The target was large ribosomal subunit protein eL31 from Halobacterium salinarum.

Target sequence: MSASEFDDRFVTVPLRDVTKVPSHERAGEAMNIIRQHLAKQFAVDEDAVRLDPSINDAVWSEGNNNPPRKLRVHAGSFAEDGETVVEADYEG

Starting nanobody (VHH), numbered sequentially along the chain: EVQLVESGGGLVQPGRSLTLSCAASGFTISNKRMGWYRQAPGKQRELVAAIRKRTVSYADSVKGRFTISRDNAKNSIYLQMNSLRPEDTALYYCAAYDFRVDTDYWGQGTQVTVSS

Here is the predicted structure of the unmutated complex.
């Protein structure tokens, strides 16, 4: 196992565009933005991005209508049945 | 000090099952890439199964027969090995990768021997 084989890293996702939707929709929009950003960063389809529940918890940590302006997540890719998937979580 | 300790190896007949365990201490496994590797005499060490959060992968030679799992409360991973074959005979190692310090950790291994 070699460290150079893994692409694990922190990715900071800007979330300011959540303010473009009504406040009760902002947490869902934040999750969409995170998925889209990670899909671009890792060059995969959005369907291949798996967000751990910890990310949703972090988005809601200040209340339903107040997601953070940005969120730093840990993400890395896996080869699963010949396809690349991305798995991300929030640690803190 | 980080330690990985394997257990559960032994001598079994073809077609039987074994469960390997790997207990970690000195770090928390929940955010690490964890895996099982094996090395047979005269061969290179090969990845058998890997796990991170909810994503798992397997070597082609073990798909459908082996299952990797994780128990965060016990800080342990497991390898359920079903339908064992003589070619599964090897020294099985638990391994972890921590991207924060870019470091691999290895256990000392547990022997699995599949023989009549």
């Amino acid at each position: 196992m070699s460290a150079s084989e893994f692409d694990d890293r922190f990715v900071t996702v800007p979330l300011r565009d959540v303010t473009k939707v009504p406040s009760h929709e902002r947490a869902g929009e934040a999750m969409n933005i995170i998925r889209q950003h990670l899909a671009k960063q890792f060059a995969v389809d959005e369907d291949a991005v798996r967000l751990d529940p910890s990310i949703n918890d972090a988005v809601w940590s200040e209340g339903n209508n107040n997601p953070p302006r940005k969120l730093r997540v840990h993400a890395g890719s896996f080869a699963e049945d010949g396809e690349t998937v991305v798995e991300a979580d929030y640690e803190g | 000090e980080v330690q990985l300790v394997e257990s559960g190896g032994g001598l079994v007949q073809p077609g039987r099952s074994l469960t390997l365990s790997c207990a970690a201490s000195g770090f928390t496994i929940s955010n690490k890439r964890m895996g099982w590797y094996r090395q047979a005499p005269g061969k290179q060490r090969e990845l058998v199964a890997a796990i991170r959060k909810r994503t798992v992968s397997y070597a082609d030679s073990v798909k459908g027969r082996f299952t990797i799992s994780r128990d965060n409360a016990k800080n342990s991973i497991y390898l359920q090995m079903n339908s064992l074959r003589p070619e599964d005979t090897a020294l099985y190692y638990c391994a972890a990768y921590d991207f924060r310090v870019d470091t691999d950790y290895w256990g000392q291994g547990t022997q699995v021997t599949v023989s009549s």

All structures and outcomes below were predicted by a structural model, and none was verified by measurement.

The first trial was p.Thr55Asp, in CDR2. The threonine hydrogen-bonded to target Arg50 and Glu87 and lay against Phe78. The variant ranked far lower than the starting design, which remained the incumbent. No reliable binding pose emerged, possibly because the new carboxylate was repelled by target Glu87.

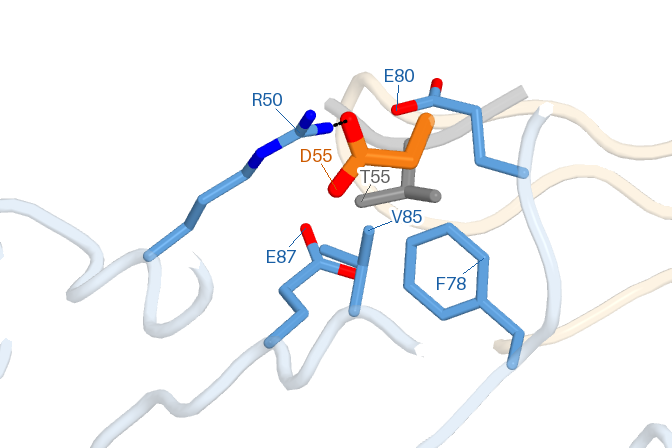
The p.Thr55Asp site, with the old side chain in gray, the new one in orange, and target residues including Arg50, Phe78 and Glu87 in blue. In every panel, a dashed line is a polar contact in that particular model; the text counts only contacts that most of the models share.

In CDR1, p.Asn31Arg replaced an asparagine that touched and hydrogen-bonded to target Glu91. It ranked lower than the incumbent. The model could not place this variant with confidence, so no contacts explained the result. A long side chain may have fitted poorly here despite its complementary charge.

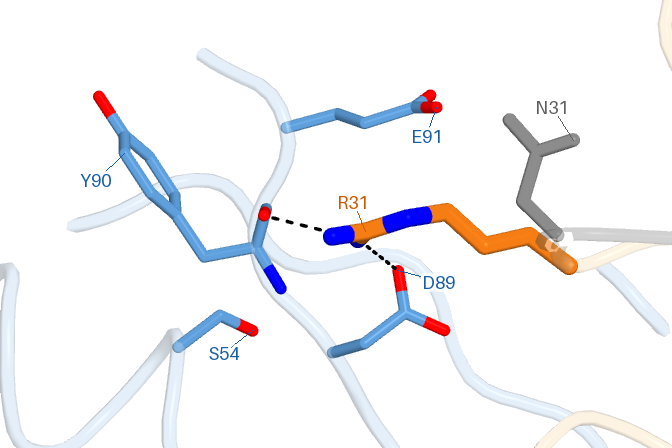
The mutation p.Asn31Arg beside target Asp89, Tyr90 and Glu91.

Next came p.Lys53Tyr, at a CDR2 lysine resting against target Glu87 and Asp89. The ranking was essentially unchanged, and the lysine stayed. Tyrosine kept both contacts and added a hydrogen bond to Asp89, while binder Thr55 gained packing against target Glu80 and Glu87. These gains may only have offset the loss of a positive charge beside an acidic surface.

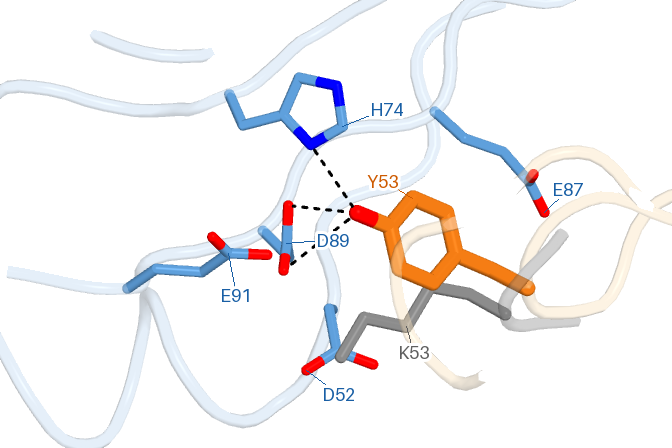
The mutation p.Lys53Tyr near target Asp52, Glu87 and Asp89.

The mutation p.Asp104Met altered a CDR3 residue in contact with target Met1. This variant ranked about level with the incumbent and was not kept. Methionine reached target Ala3 and Phe6 instead, and CDR2 gained contacts, but binder Tyr37 lost its hold on target Met1. The net effect looked like an exchange of comparable interactions.

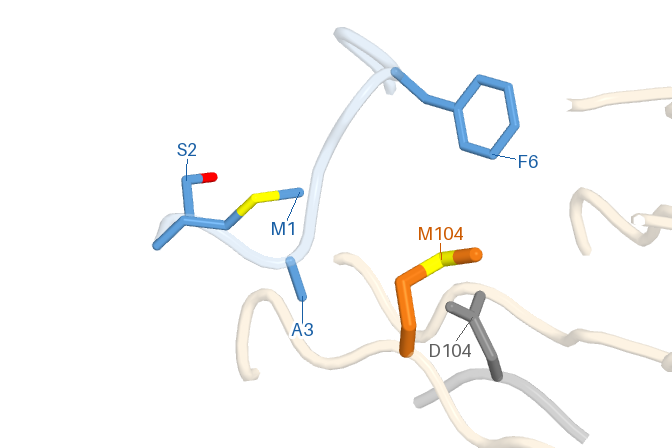
A view of p.Asp104Met with target Met1, Ala3 and Phe6.

Also in CDR3, p.Tyr97Leu replaced a ring that lay against target Met1, Ala3 and Phe6. The result ranked far lower. It had no dependable pose, which suggested that a branched aliphatic side chain could not stand in for a flat ring beside the target's N-terminus.

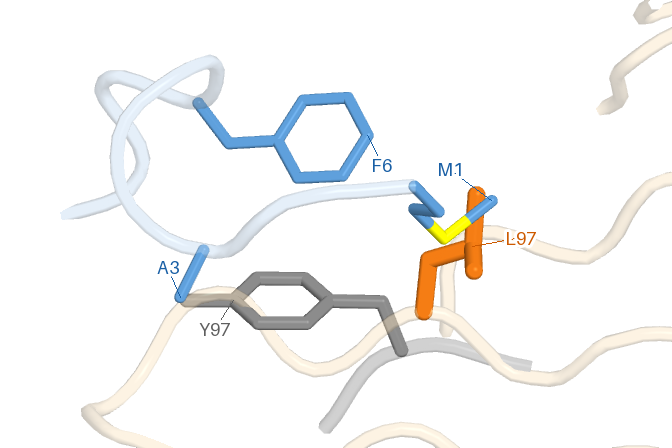
The p.Tyr97Leu variant laid onto the earlier design's pose, with target Met1, Ala3 and Phe6.

The trial of p.Arg33Lys concerned a CDR1 arginine that packed against target Phe6 and Phe78, formed salt bridges with Asp7 and Asp8, and hydrogen-bonded to the Ser77 backbone. Lysine ranked far below the incumbent. The complex could not be modelled reliably, so positive charge alone was apparently insufficient. Lysine may have brought a charge close to the target's aromatic rings without the flat surface and hydrogen bonding of a guanidinium group.

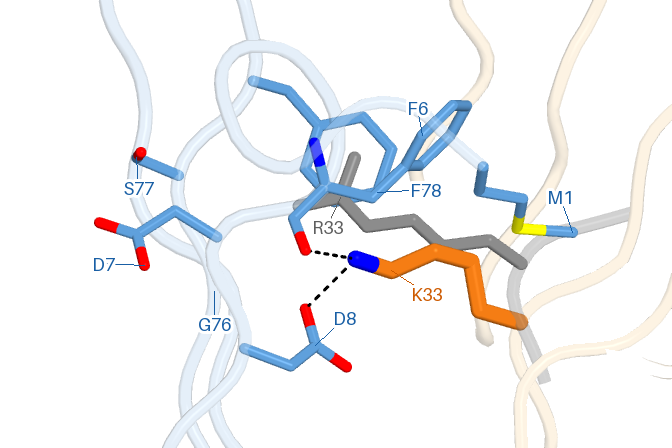
The mutation p.Arg33Lys among target Phe6, Asp7, Asp8 and Phe78.

With p.Arg33Leu, the same arginine, set between the target's phenylalanines and aspartates, became aliphatic. The variant ranked higher and became the incumbent. Leucine packed against target Ser2, Phe6, Asp8 and Phe78. Binder Ala50 now touched target Phe6, and binder Arg52 settled against target His74 and Ala75, although some packing by binder Lys53, Tyr97 and Phe99 was lost. A nonpolar fit against the phenylalanines seemed to be worth more than the former salt bridges.

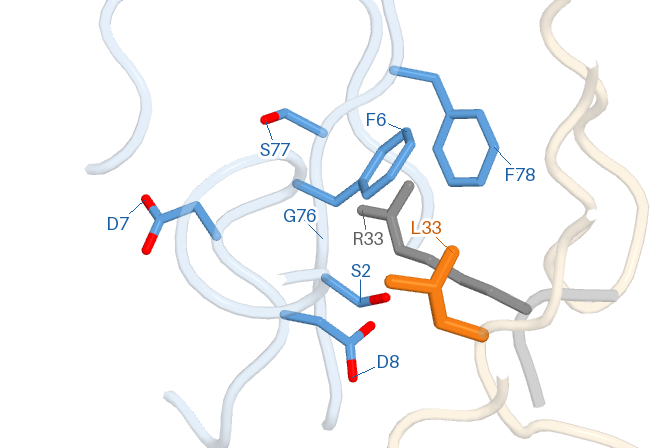
The mutation p.Arg33Leu among target Ser2, Phe6, Asp8 and Phe78.

On the Leu33 background, p.Ser57Thr changed a CDR2 serine that touched target Phe78 and hydrogen-bonded to the Ala79 backbone. The ranking hardly moved, and serine was retained. Threonine preserved both interactions and also reached target Phe6, so its extra methyl group appeared to be tolerated but of little value.

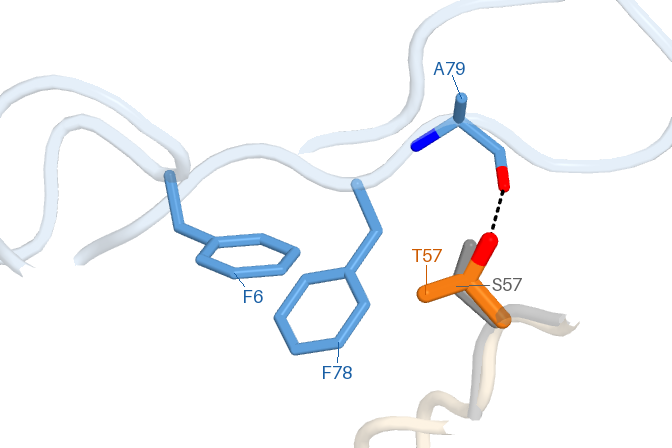
A view of p.Ser57Thr with target Phe6, Phe78 and Ala79.

The neighboring mutation p.Val56Thr involved a valine that only grazed target Phe78 and Glu80. It ranked alongside the incumbent, which stayed in place. Threonine was just as peripheral, probably leaving its hydroxyl with little to contribute.

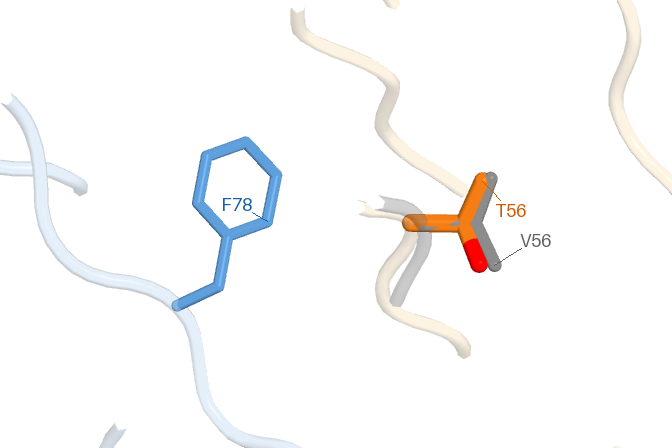
The mutation p.Val56Thr near target Phe78.

The mutation p.Asn31Arg was then tried with Leu33 present, where the asparagine still touched and hydrogen-bonded to target Glu91. It ranked lower. Arginine stayed against Glu91 but hydrogen-bonded to the target's Tyr90 backbone instead, and binder Lys53 lost contact with target Asp89. Both trials of this mutation suggested that the short amide suited this edge of the site better.

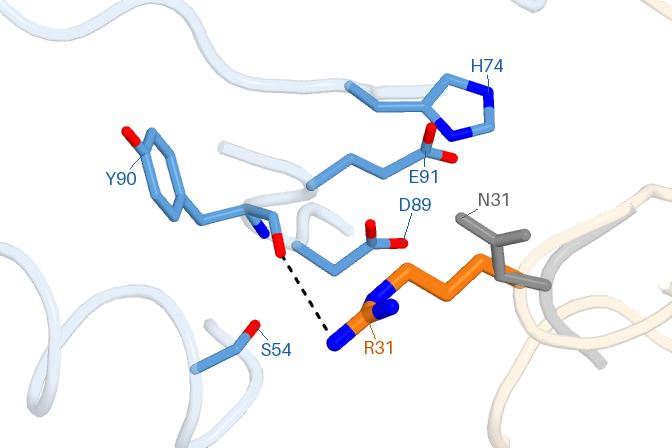
A view of p.Asn31Arg with target Asp89, Tyr90 and Glu91.

In CDR2, p.Arg52Tyr replaced an arginine that formed salt bridges with target Asp8, Glu87 and Asp89. It also hydrogen-bonded to His74 and Glu87 and packed along the target's strands, including Ala75 and Phe78. The variant ranked far lower. No trustworthy pose was found, plausibly because a neutral ring could not satisfy the cluster of carboxylates.

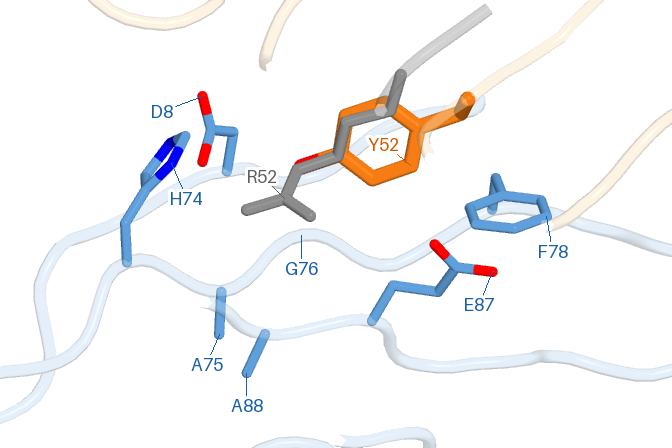
The mutation p.Arg52Tyr among target Asp8, His74, Phe78 and Glu87.

The next trial, p.Tyr97Phe, removed the hydroxyl from a tyrosine that now contacted target Ala3 and Asp8. Phenylalanine ranked lower than the incumbent. Its ring lay against target Met1, Ser2 and Ala3 and no longer met Asp8. Binder Arg52 gained a salt bridge to target Asp7 but lost its hydrogen bonds and packing with His74. A polar group on the ring may have helped keep this region aligned.

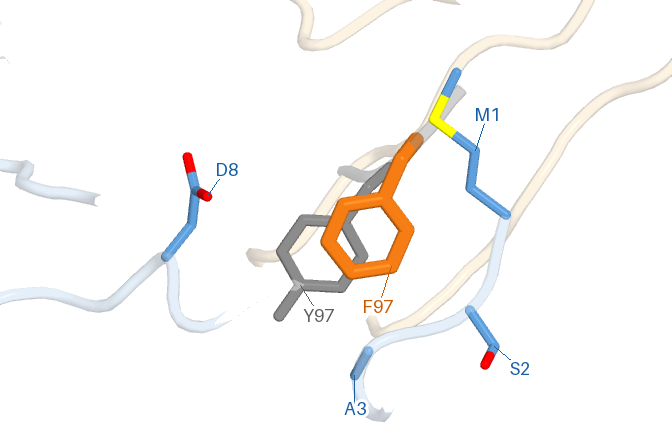
The mutation p.Tyr97Phe beside target Met1, Ser2, Ala3 and Asp8.

Further along CDR3, p.Phe99Asn exchanged a ring that rested on target Phe10, His74 and Glu91 for a small amide. A much lower rank followed. The model gave no reliable placement, and the likely cause was the loss of aromatic packing against the target's strands.

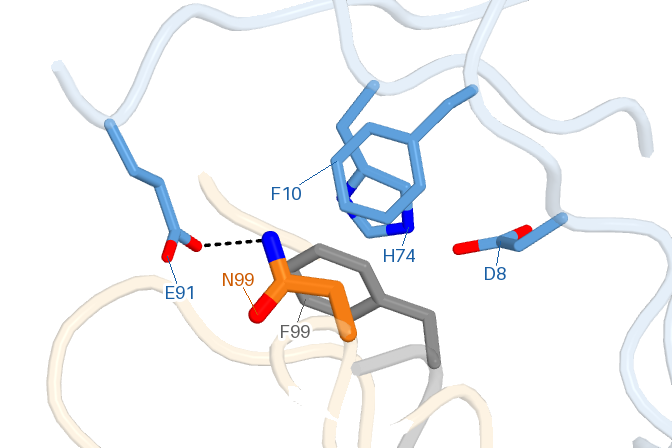
A view of p.Phe99Asn with target Phe10, His74 and Glu91.

At the same position, p.Phe99Tyr added a hydroxyl to the ring facing target Phe10, His74 and Glu91. This ranked higher and was carried forward with Leu33. Tyrosine kept the packing against Phe10 and His74 and hydrogen-bonded to Glu91, while binder Tyr97 regained contact with target Met1. The benefit may have come from offering a polar group to the acidic edge while preserving the ring's fit.

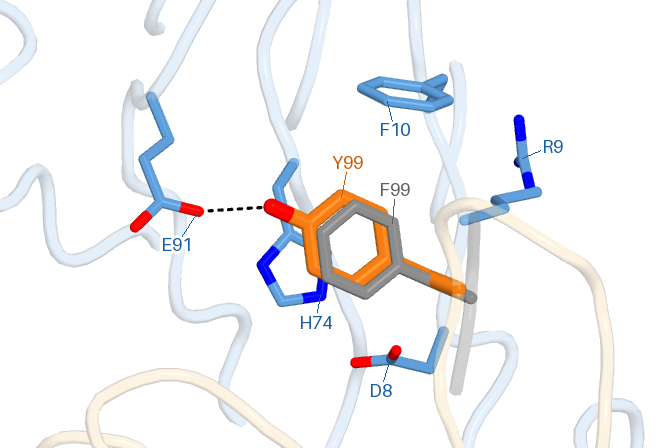
A view of p.Phe99Tyr with target Phe10, His74 and Glu91.

The mutation p.Arg52Tyr was repeated on this incumbent, in which the arginine paired with target Asp8 and Glu87 and hydrogen-bonded to His74. It ranked far lower. This time a pose was obtained, with tyrosine hydrogen-bonded to target Asp8 and the Gly76 backbone, but the salt bridges were gone. Binder Lys53 picked up contacts with target His74 and Glu87, whereas binder Leu47 and Ala50 lost target Phe6, and binder Leu33 lost target Asp8. Neutral hydrogen bonds seemed a poor substitute for charge pairing.

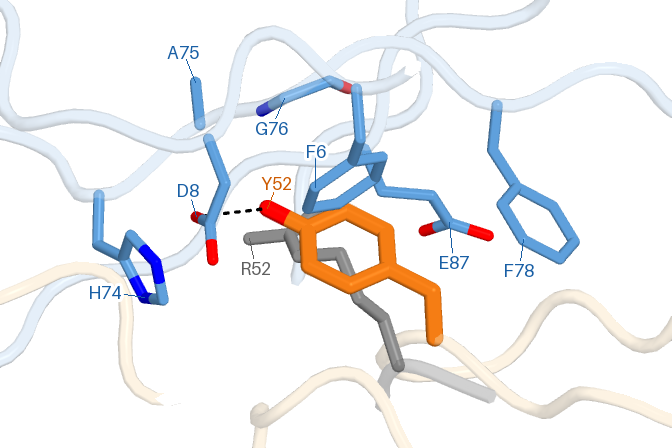
The mutation p.Arg52Tyr with target Phe6, Asp8, His74, Gly76 and Glu87.

With p.Tyr99Trp, a larger ring replaced the tyrosine that lay on target Phe10 and His74 and hydrogen-bonded to Glu91. The variant ranked far below the incumbent. Tryptophan touched the same residues but made no hydrogen bond. Phenylalanine had also lacked that bond, so the contacts did not fully explain so large a drop, and the indole's bulk may have contributed.

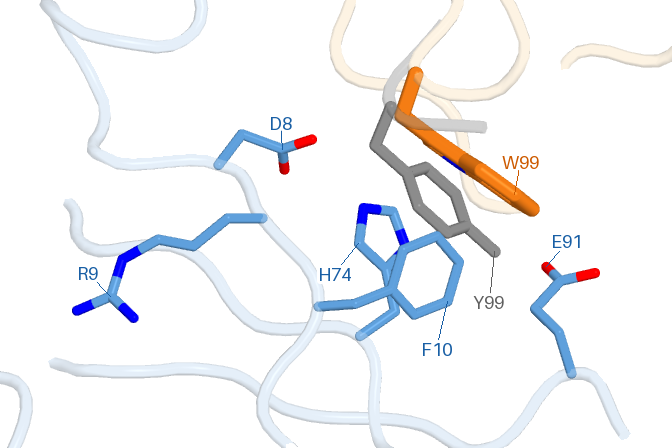
The mutation p.Tyr99Trp beside target Phe10, His74 and Glu91.

The trial of p.Tyr97His changed a ring then in contact with target Met1, Ala3 and Asp8. Histidine ranked higher, and this variant became the incumbent. It packed against and hydrogen-bonded to both target Ser2 and Asp8, and binder Leu33 also gained contact with Ser2. A compact polar ring probably suited this spot well enough to outweigh the loss of the hydrogen bonds from binder Asn31 and Tyr99 to target Glu91.

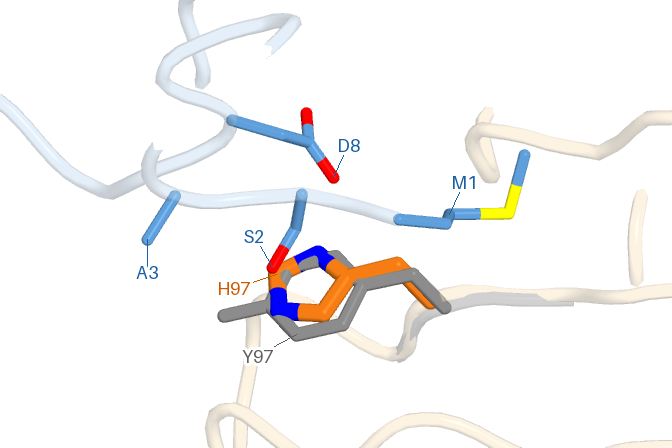
The mutation p.Tyr97His beside target Met1, Ser2, Ala3 and Asp8.

In p.Arg52Ser, a short hydroxyl side chain replaced the arginine that bridged target Asp8, Glu87 and Asp89 and lay along His74, Ala75 and Phe78. Serine ranked far lower and was not adopted. No convincing pose remained, presumably because it had neither the reach nor the charge to engage the acidic cluster.

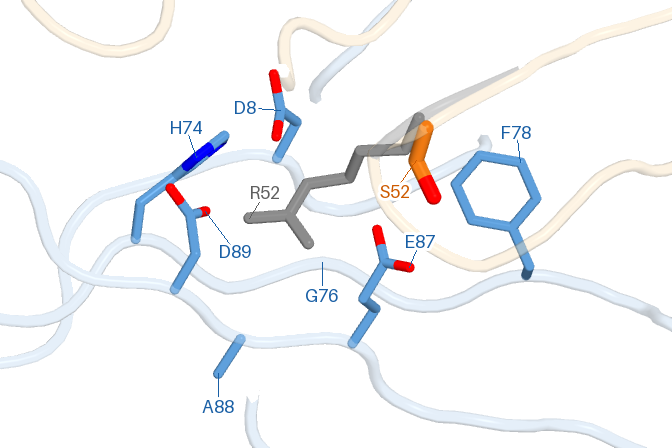
The p.Arg52Ser variant laid onto the earlier design's pose, with target Asp8, His74, Glu87 and Asp89.

The best design overall was p.Arg33Leu + p.Tyr97His + p.Phe99Tyr. It ranked far higher than the start, and its interface was predicted with confidence.

Final sequence: EVQLVESGGGLVQPGRSLTLSCAASGFTISNKLMGWYRQAPGKQRELVAAIRKRTVSYADSVKGRFTISRDNAKNSIYLQMNSLRPEDTALYYCAAHDYRVDTDYWGQGTQVTVSS

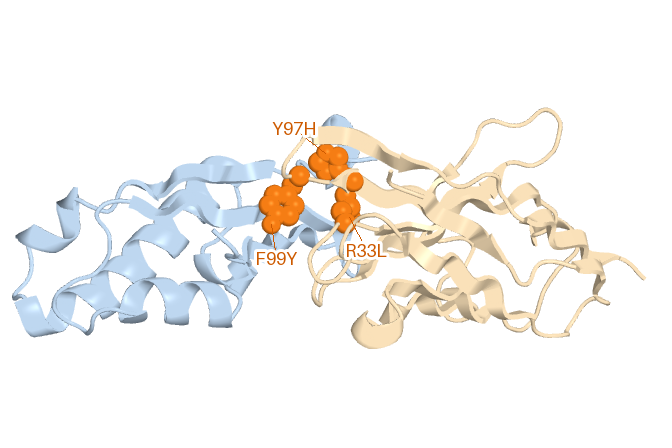
The whole final complex, with the target in pale blue, the binder in pale orange, and the side chains that differ from the start as orange spheres.

The predictions favored a binder that met the target's acidic cluster of Asp8, Glu87 and Asp89 with an arginine at position 52, and covered target Phe6 and Phe78 with a nonpolar leucine at 33. In CDR3 they favored rings of particular size and polarity: histidine at 97, hydrogen-bonding to target Ser2 and Asp8, and tyrosine at 99, lying on target Phe10 and His74. Small, neutral polar residues were preferred at binder positions 55 and 31, where threonine and asparagine ended up hydrogen-bonded to target Glu87 and Asp89, respectively. The substitutions tried at binder positions 53, 56, 57 and 104 made little difference, even when they added contacts. The changes to avoid in the binder, according to the model, were loss of Arg52, aspartate at 55, lysine at 33, arginine at 31, a wholly nonpolar side chain at 97, and either a small amide or a bulky indole at 99.